# Substitutions in a minibinder against Vacuolar protein-sorting-associated protein 25

The target was Vacuolar protein-sorting-associated protein 25 from Polyphaga.

Target sequence: MPDNTAMEWPWQYQFPPFFTLQPHTETRTRQLSTWHNLVLDYFRTTRQYKLDLGEAQRLALFNNTEINRKCDREFILIILEELEKTKNSAPLDKTRNRWEIYWHTLQEWADIIYSYIVNRGATGSVLTFYELTHGDDVTEEEFKGMDDNILLKVLRVLEEQRKCTVMLYDDQQGVKFF

Starting binder, 72 residues: MKERLRKIRKIVFKEIKNMNFEEMMRHLSRTYKKLFKIIRGEGYSEEEAQELLDEFVPQFIDLWFDYKEANQ

This is the structural model for those sequences.
Amino acid sequence: MPDNTAMEWPWQYQFPPFFTLQPHTETRTRQLSTWHNLVLDYFRTTRQYKLDLGEAQRLALFNNTEINRKCDREFILIILEELEKTKNSAPLDKTRNRWEIYWHTLQEWADIIYSYIVNRGATGSVLTFYELTHGDDVTEEEFKGMDDNILLKVLRVLEEQRKCTVMLYDDQQGVKFF
Amino acid sequence: MKERLRKIRKIVFKEIKNMNFEEMMRHLSRTYKKLFKIIRGEGYSEEEAQELLDEFVPQFIDLWFDYKEANQ
């Protein structure tokens, strides 16, 4: 079942010290766990997959204007690296300025998409990436609107498991599930 | 203002010492709001109030952890 629950902002979002890395280790661990969940909920509910550190401080996620507090760049990077430890984010290159956010890990996405395909009896047919994410049959699915680059990464997980074959041509992207 | 906050620290500690971590942190969120208003009411800027509380709130948390460790 797709997760369509509305975002609930934690009470910590209204607590100004939440926006600054906390010095006590046990407090910091809990702070980062709360940020972990908050970031994933934000990207899930807004259906966004990418975060640019140069623009991150302007997002409501990291900038609470009601209390005039925002996360600085260094703290946002720490949060992203915590997500990376759980496979919920990855940098796009060595500069670590641009990130992908996976509110389901790539394996979890793989399982979600494969179950959808099996449950609809769609194995054996070639689907385009566009049909899979933007087709009429997927309007209620959590992966609707998924970015092609992220979809490819998810499908590579399934391909390694021999559950699909990805077919890339100059101007066509397709997949056949088994 | 710092000396006043040091006296308040003793009061806050008495309020939180028997709370669990979640209760203590929620209490400190409410305490932050009260102290912020007090500090601003005495003519300090928003930035000055935030700096003072960023210094003192971790001290309240540290006292709580010290107490819990001493009473394990």
């Amino acid at each position: 079942m797709p997760d369509n629950t509305a975002m609930e902002w934690p009470w910590q979002y209204q607590f100004p010290p939440f926006f600054t890395l906390q010095p006590h280790t046990e407090t910091r661990t809990r702070q980062l766990s709360t940020w972990h969940n908050l970031v994933l909920d934000y990207f899930r509910t807004t259906r966004q997959y990418k975060l640019d550190l140069g623009e991150a401080q302007r997002l409501a996620l990291f900038n609470n204007t009601e209390i005039n507090r925002k996360c600085d760049r260094e703290f946002i990077l720490i949060i992203l690296e915590e997500l990376e430890k759980t496979k919920n984010s990855a940098p796009l290159d060595k500069t670590r300025n641009r990130w992908e956010i996976y509110w389901h890990t790539l394996q979890e996405w793989a399982d979600i998409i494969y179950s959808y395909i099996v449950n609809r009896g769609a194995t054996g047919s070639v689907l385009t990436f566009y049909e899979l994410t933007h087709g009429d049959d997927v309007t209620e699915e959590e992966f609707k609107g998924m970015d092609d680059n992220i979809l490819l990464k998810v499908l590579r997980v399934l391909e390694e498991q021999r559950k699909c074959t990805v077919m890339l041509y100059d101007d066509q992207q397709g997949v056949k599930f088994f | 203002m710092k000396e006043r906050l040091r006296k308040i620290r003793k009061i806050v500690f008495k309020e939180i010492k028997n709370m669990n971590f979640e209760e203590m942190m929620r209490h400190l969120s409410r305490t932050y709001k009260k102290l912020f208003k007090i500090i601003r009411g005495e003519g300090y800027s928003e930035e000055e109030a935030q700096e003072l509380l960023d210094e003192f709130v971790p001290q309240f948390i540290d006292l709580w952890f010290d107490y819990k460790e001493a009473n394990q």

All structures and changes in binding described here were predictions, not measurements.

## Round 1: Y32M + Q50N

Compared with the starting binder, the first baseline, Y32M + Q50N was predicted to be very harmful. Y32, on binder helix 2, had rested against target F15, P16 and P17 and hydrogen-bonded to target R69. Q50, on helix 3, had only grazed target I67, N68 and R69. The variant could not be placed reliably. Aromatic rings stack well on prolines, so losing the tyrosine was a plausible cause, though neither substitution was tested alone.

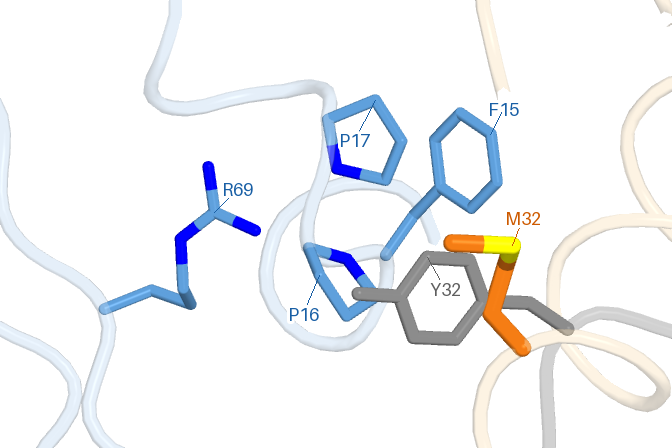
Y32M, with the old side chain in gray, the new one in orange, and target F15, P16, P17 and R69 in blue. Only one of the repeated predictions is pictured each time, with dashes for its possible hydrogen bonds; a bond that most other predictions lack is treated as absent in the text.

## Round 2: R26N + E46M + I61K

The prediction for R26N + E46M + I61K was severe harm. In the baseline, binder R26 lay against target W11, E46 hydrogen-bonded to target N68, and I61 brushed target Q22 and T27. No dependable binding arrangement emerged afterwards. Asparagine offers tryptophan less surface, methionine cannot replace a carboxylate's hydrogen bond, and lysine brings a charge to a nonpolar position. Any of these could have contributed.

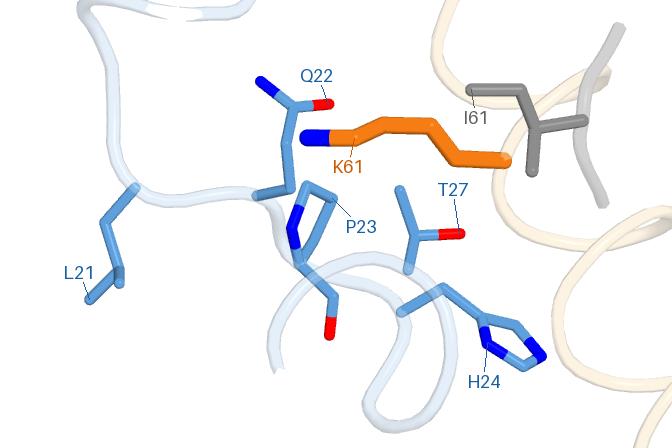
I61K laid onto the baseline pose, near target Q22, P23, H24 and T27.

## Round 3: F21L + Y32K

F21L + Y32K was predicted to be strongly harmful. It removed two aromatic contacts from binder helix 2: F21 against target T27 and R30, and Y32 against target F15, P16 and P17. The variant's placement was uncertain. Lysine lacks a flat face for the prolines and would sit near the like charge of target R69, which may have added to the cost.

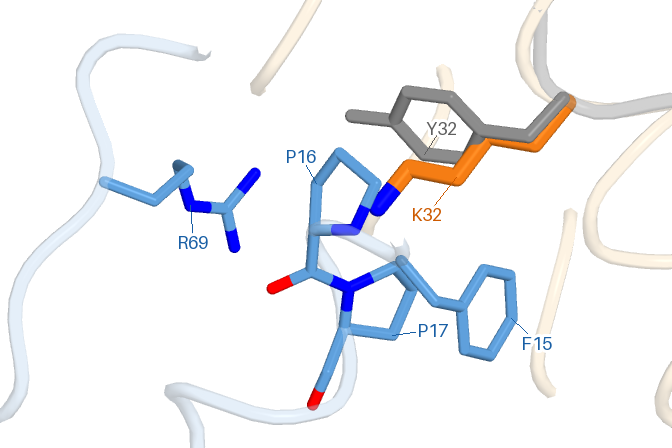
Y32K superimposed on the baseline pose, with target F15, P16, P17 and R69.

## Round 4: F21L + L28M

Modelling marked F21L + L28M as very harmful. Binder L21 still met target R30 but no longer reached T27, while position 28, also on helix 2, made only glancing contact with target F15 before and after. Leucine may have been a poorer partner than an aromatic ring for the arginine, although an effect of L28M could not be excluded.

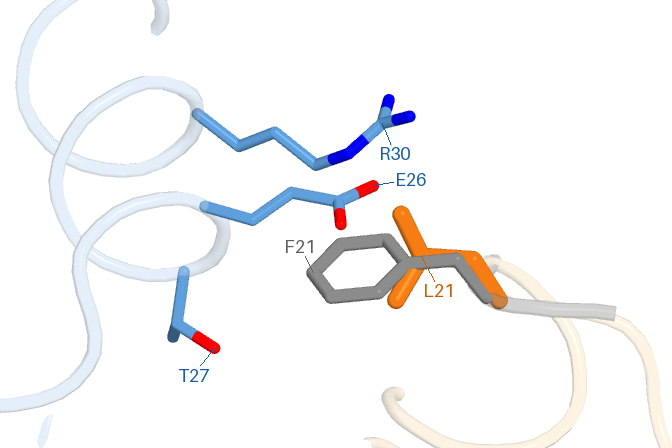
F21L beside target E26, T27 and R30.

## Round 5: R9A + F21Y

R9A + F21Y was predicted to be helpful, and the variant became the baseline. Position 9, on binder helix 1, had no lasting target contact as either residue. Binder Y21 kept a ring against target R30 but gave up the contact with T27. Tyrosine pairs well with arginine and alanine favors helices, so either might have helped, but the contacts at these positions did not explain the gain.

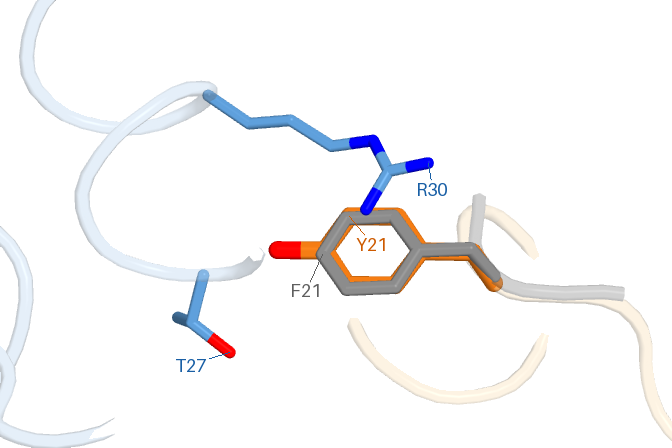
F21Y with target T27 and R30.

## Round 6: E46T + D62N

Against the new baseline, E46T + D62N was predicted to be harmful. Binder E46 had leaned on target N68 and hydrogen-bonded to it, whereas the shorter T46 held no consistent contact. Position 62 skimmed target H24 in both forms. Between them on helix 3, binder P58 lost its contact with target P23, suggesting that the helix sat less snugly in this variant.

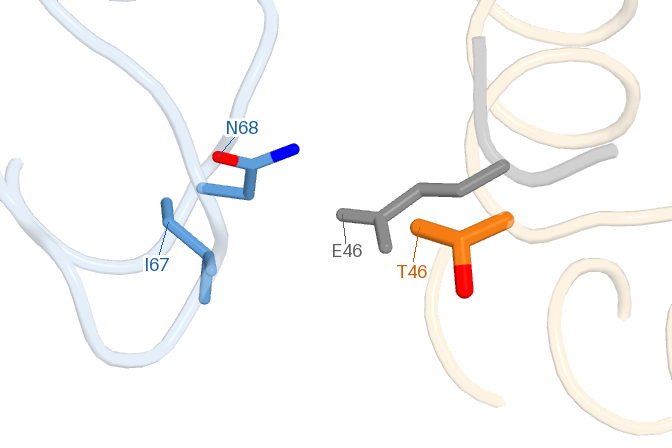
E46T near target I67 and N68.

## Round 7: Y21E + L28M

Y21E + L28M came out as highly harmful in the prediction. Binder E21 lost the tyrosine's contact with target R30 despite its complementary charge, and M28 made no regular contact with target F15. The binder shifted: its D54, V57 and P58 gained contacts with target T20, F15 and P17, respectively, while its R26, S29 and P58 left target W11, F15 and P23. Opposite charge was apparently no replacement for a ring at position 21, though L28M again confounded the comparison.

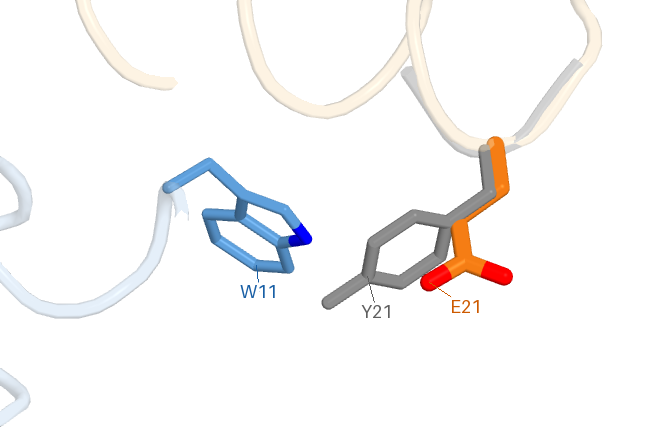
Y21E and target W11, with the old binder laid onto the new pose.

## Round 8: Y21N + D54Y

For Y21N + D54Y, the computed effect was very harmful. Binder Y21 had covered target R30, and D54, on helix 3, had formed a salt bridge with target R69. The variant yielded no trustworthy complex. Taking the ring from one arginine and the countercharge from the other probably weakened two separate parts of the interface.

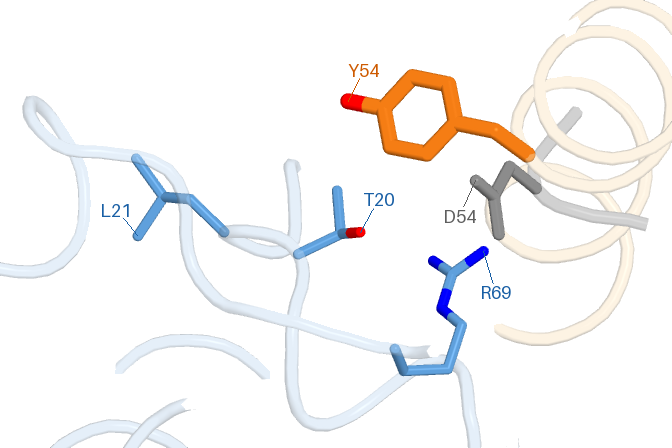
D54Y alongside target T20, L21 and R69.

## Round 9: Y32I + Q50F + V57A

Y32I + Q50F + V57A was predicted to be severely harmful. In the baseline, binder Y32 contacted target P16 and P17 and hydrogen-bonded to R69. Binder Q50 bonded to the backbone of target N68, and binder V57 touched target P17. The variant's position was unresolved, but its new side chains could form neither hydrogen bond, and the smaller isoleucine and alanine probably covered the prolines poorly.

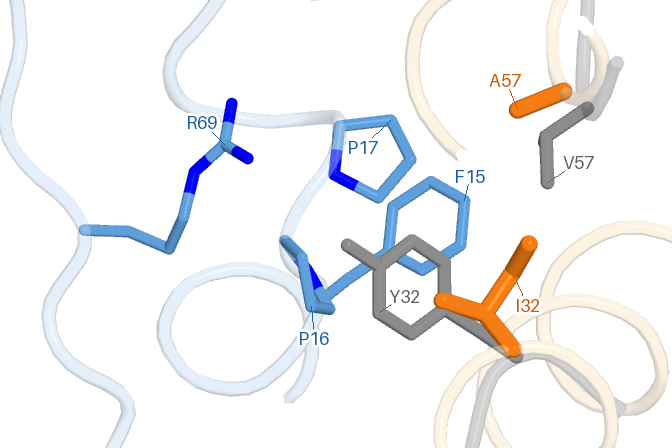
Y32I and V57A with target F15, P16, P17 and R69.

## Round 10: Y21F + Q50N

The pair Y21F + Q50N was predicted to be harmful. Restoring binder F21 recovered the contact with target T27 alongside R30. Binder N50, one carbon shorter than glutamine, traded the hydrogen bond to the target's N68 backbone for packing and a hydrogen bond with R69. The cost could have come from the missing tyrosine hydroxyl, the shorter reach at position 50, or both.

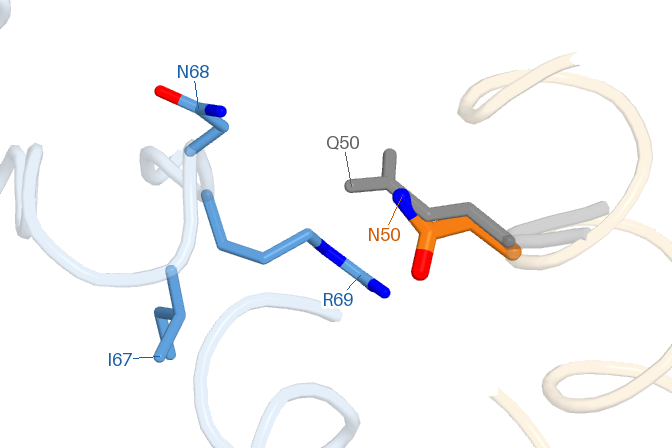
Q50N next to target I67, N68 and R69.

## Round 11: S29V + I61T

S29V + I61T was predicted to be harmless but offered no clear gain, so the baseline stayed. Binder V29 kept the serine's contact with target F15 but not W11, and T61 lost the isoleucine's faint contacts with target Q22 and T27. As the binder repositioned, Y21 left target R30 to hydrogen-bond with target Q12, and binder E22 and D54 settled against target W11 and P17. Binder M25 came off target W11, and E46 lost its bond to target N68. These gains and losses may have roughly cancelled.

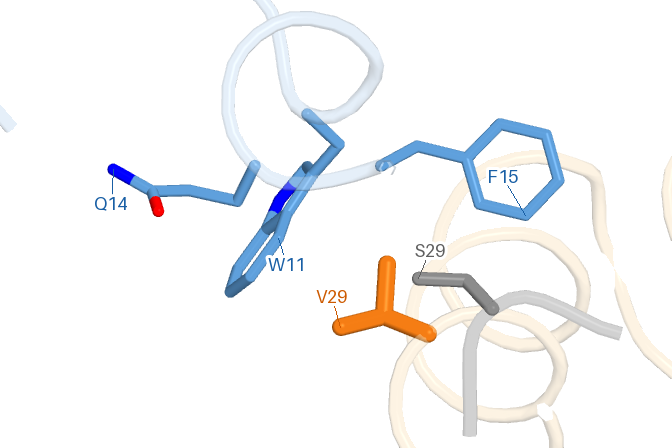
S29V beside target W11, Q14 and F15.

## Round 12: Y21R + E22A

With Y21R + E22A, the predicted result was very harmful. Binder Y21 had rested on target R30, and its neighbor E22 had hydrogen-bonded to target W11. No reliable placement followed. Arginine at position 21 may have repelled target R30, while the alanine side chain could not accept a hydrogen bond from the tryptophan.

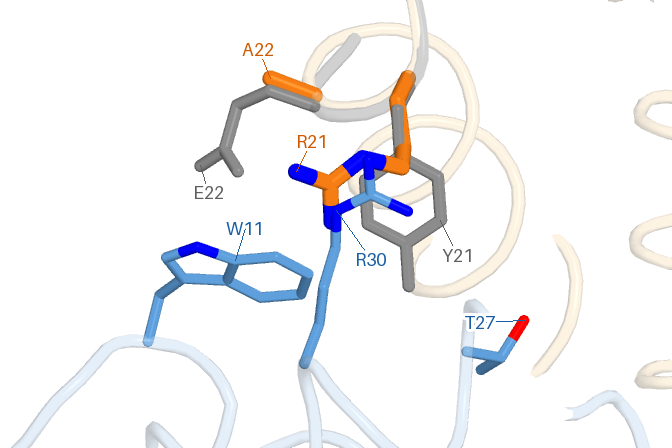
Y21R and E22A overlaid on the baseline pose, with target W11, T27 and R30.

## Round 13: Q50D + D54Q

Q50D + D54Q was predicted to be strongly harmful. It moved a negative charge one turn along binder helix 3. D50 formed a salt bridge with target R69 in place of the glutamine's bond to the target's N68 backbone, and Q54 only just reached R69. A salt bridge thus survived, suggesting that its geometry, or a hydrogen-bond donor at position 50, mattered beyond simple charge pairing.

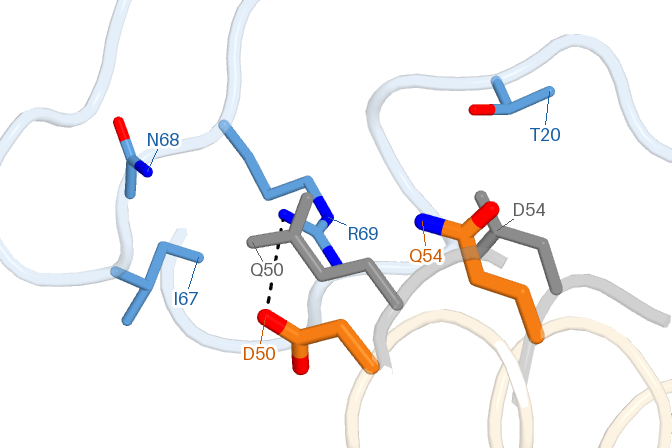
Q50D and D54Q with target T20, I67, N68 and R69.

## Round 14: V57L + F65L

Substantial harm was predicted for V57L + F65L. On helix 3, binder V57 had fitted against target P17, and F65 against target H24 and E26. The variant lacked a credible bound arrangement. Leucine kept both positions hydrophobic, so shape was a likely issue: it may have been too bulky at 57 or a poor replacement for the flat ring at 65.

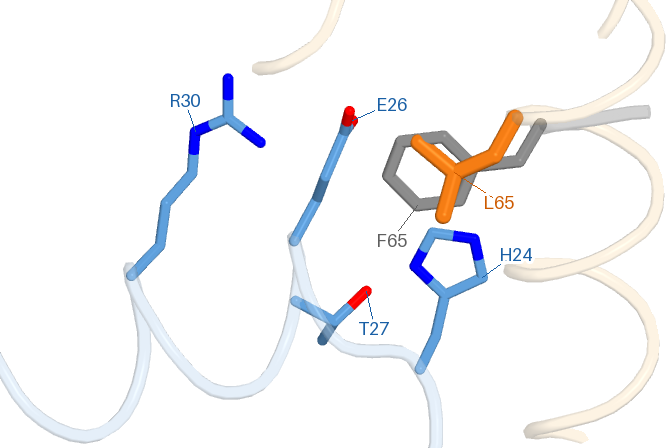
F65L laid onto the baseline pose, near target H24, E26, T27 and R30.

## Round 15: E46T + P58V + D62N

E46T + P58V + D62N was predicted to be helpful, and all three substitutions entered the baseline. Binder V58 sat against target P23 as proline had. T46 lost the glutamate's hydrogen bond and only brushed target N68, while N62 stayed in light contact with target H24. Elsewhere, binder Q50 gained hydrogen bonds to the target's I67 backbone and R69, and binder V57 gained contact with target F15.

This variant differed from that of round 6 only by P58V, so that substitution made the difference in this background. Proline lacks a backbone NH and tends to bend a helix. Replacing it may have let helix 3 lie better along the target.

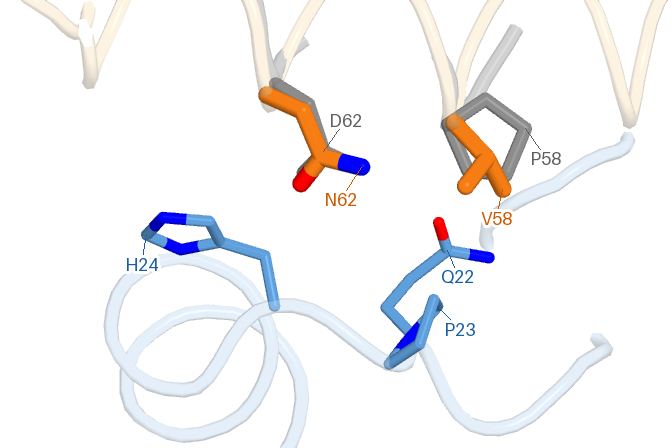
P58V and D62N beside target Q22, P23 and H24.

## Round 16: L28Y + E47Y + F65Y

On the updated baseline, L28Y + E47Y + F65Y was predicted to be very harmful. Binder L28 and E47 had made marginal contacts with target F15 and N68, respectively, and F65 had lain against target H24 and E26. The new complex was too uncertain to interpret. Crowding at position 28 or a poorly accommodated hydroxyl at 65 was possible, but no substitution could be singled out.

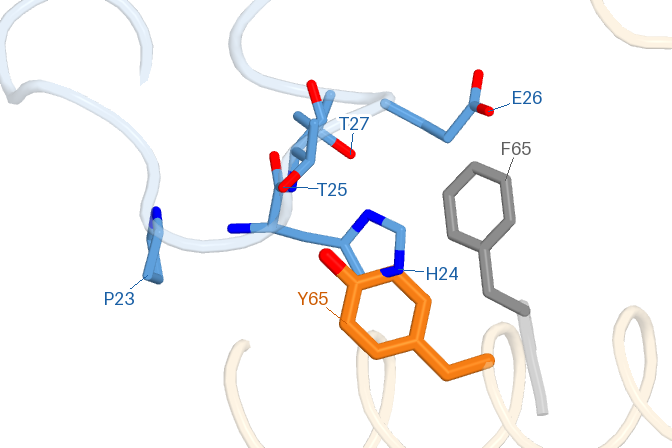
F65Y superimposed on the baseline pose, with target P23, H24, T25, E26 and T27.

## Round 17: Y21F + Q50L

The modelled effect of Y21F + Q50L was harmful. Binder F21 again touched target T27 and R30, L50 lay against target P16 and R69, and binder M25 gained contact with target F15. Leucine, however, could not keep the glutamine's hydrogen bonds to the target's I67 backbone and R69. The extra packing apparently did not repay the loss of polar groups at position 50, position 21 or both.

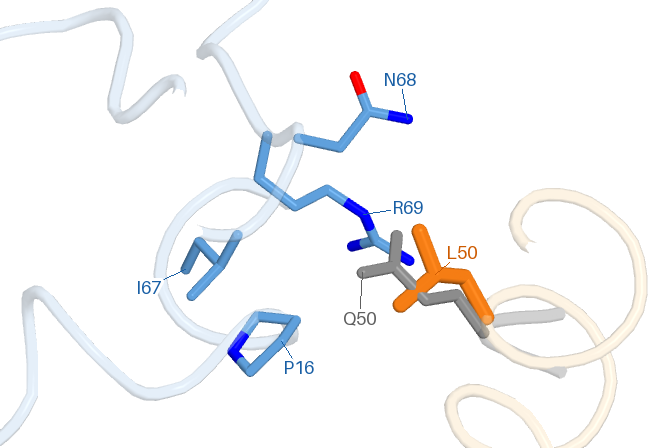
Q50L among target P16, I67, N68 and R69.

## Round 18: F36G + G41A

F36G + G41A was predicted to be highly harmful. Neither position on binder helix 2 held a persistent target contact before or after, so the interface offered no direct explanation. The binder's own fold may have suffered, since glycine at 36 removes a large hydrophobic side chain and tends to loosen a helix.

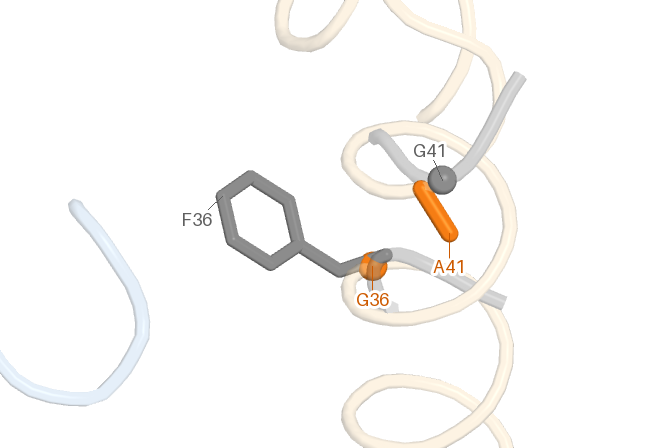
F36G and G41A, with the old binder laid onto the new pose and no target residue near enough to draw.

## Final design: R9A + F21Y + E46T + P58V + D62N

The best design came from round 15 and also carried the substitutions of round 5. Together, they were predicted to be very helpful relative to the starting binder, and the interface was modelled with confidence.

Final sequence: MKERLRKIAKIVFKEIKNMNYEEMMRHLSRTYKKLFKIIRGEGYSTEEAQELLDEFVVQFINLWFDYKEANQ

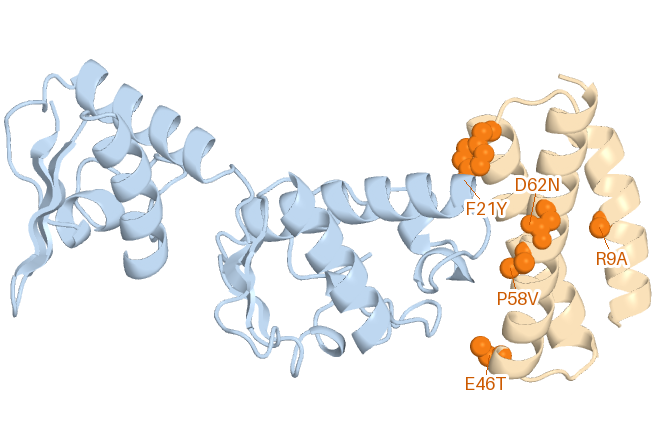
The final complex, with the target in pale blue, the binder in pale orange, and side chains that differ from the start as orange spheres.

## What the target wanted from a binder

On binder helix 2, the predictions favored aromatic side chains at position 21, against target R30, and position 32, against target F15, P16 and P17. The best design had tyrosine at both. Between them, binder E22 hydrogen-bonded to target W11, with binder M25, R26 and S29 gathered around the same tryptophan.

On helix 3, they favored glutamine at 50, bonding to the target's I67 to R69 loop, and aspartate at 54, pairing with target R69. Nonpolar residues completed the face: valine at 57 on target F15 and P17, valine rather than proline at 58 on target P23, isoleucine at 61 on target H24 and T27, and phenylalanine at 65 on target H24 and E26. The bond from binder E46 to target N68 appeared dispensable once V58 was present.

The predictions disfavored variants that removed the binder's rings at 21, 32 or 65, put a charge at 21 or 32, replaced Q50 or D54, or cut F36 down to glycine. Because substitutions came in groups, most of these preferences were inferred from combinations, and valine at 58 had the most direct support.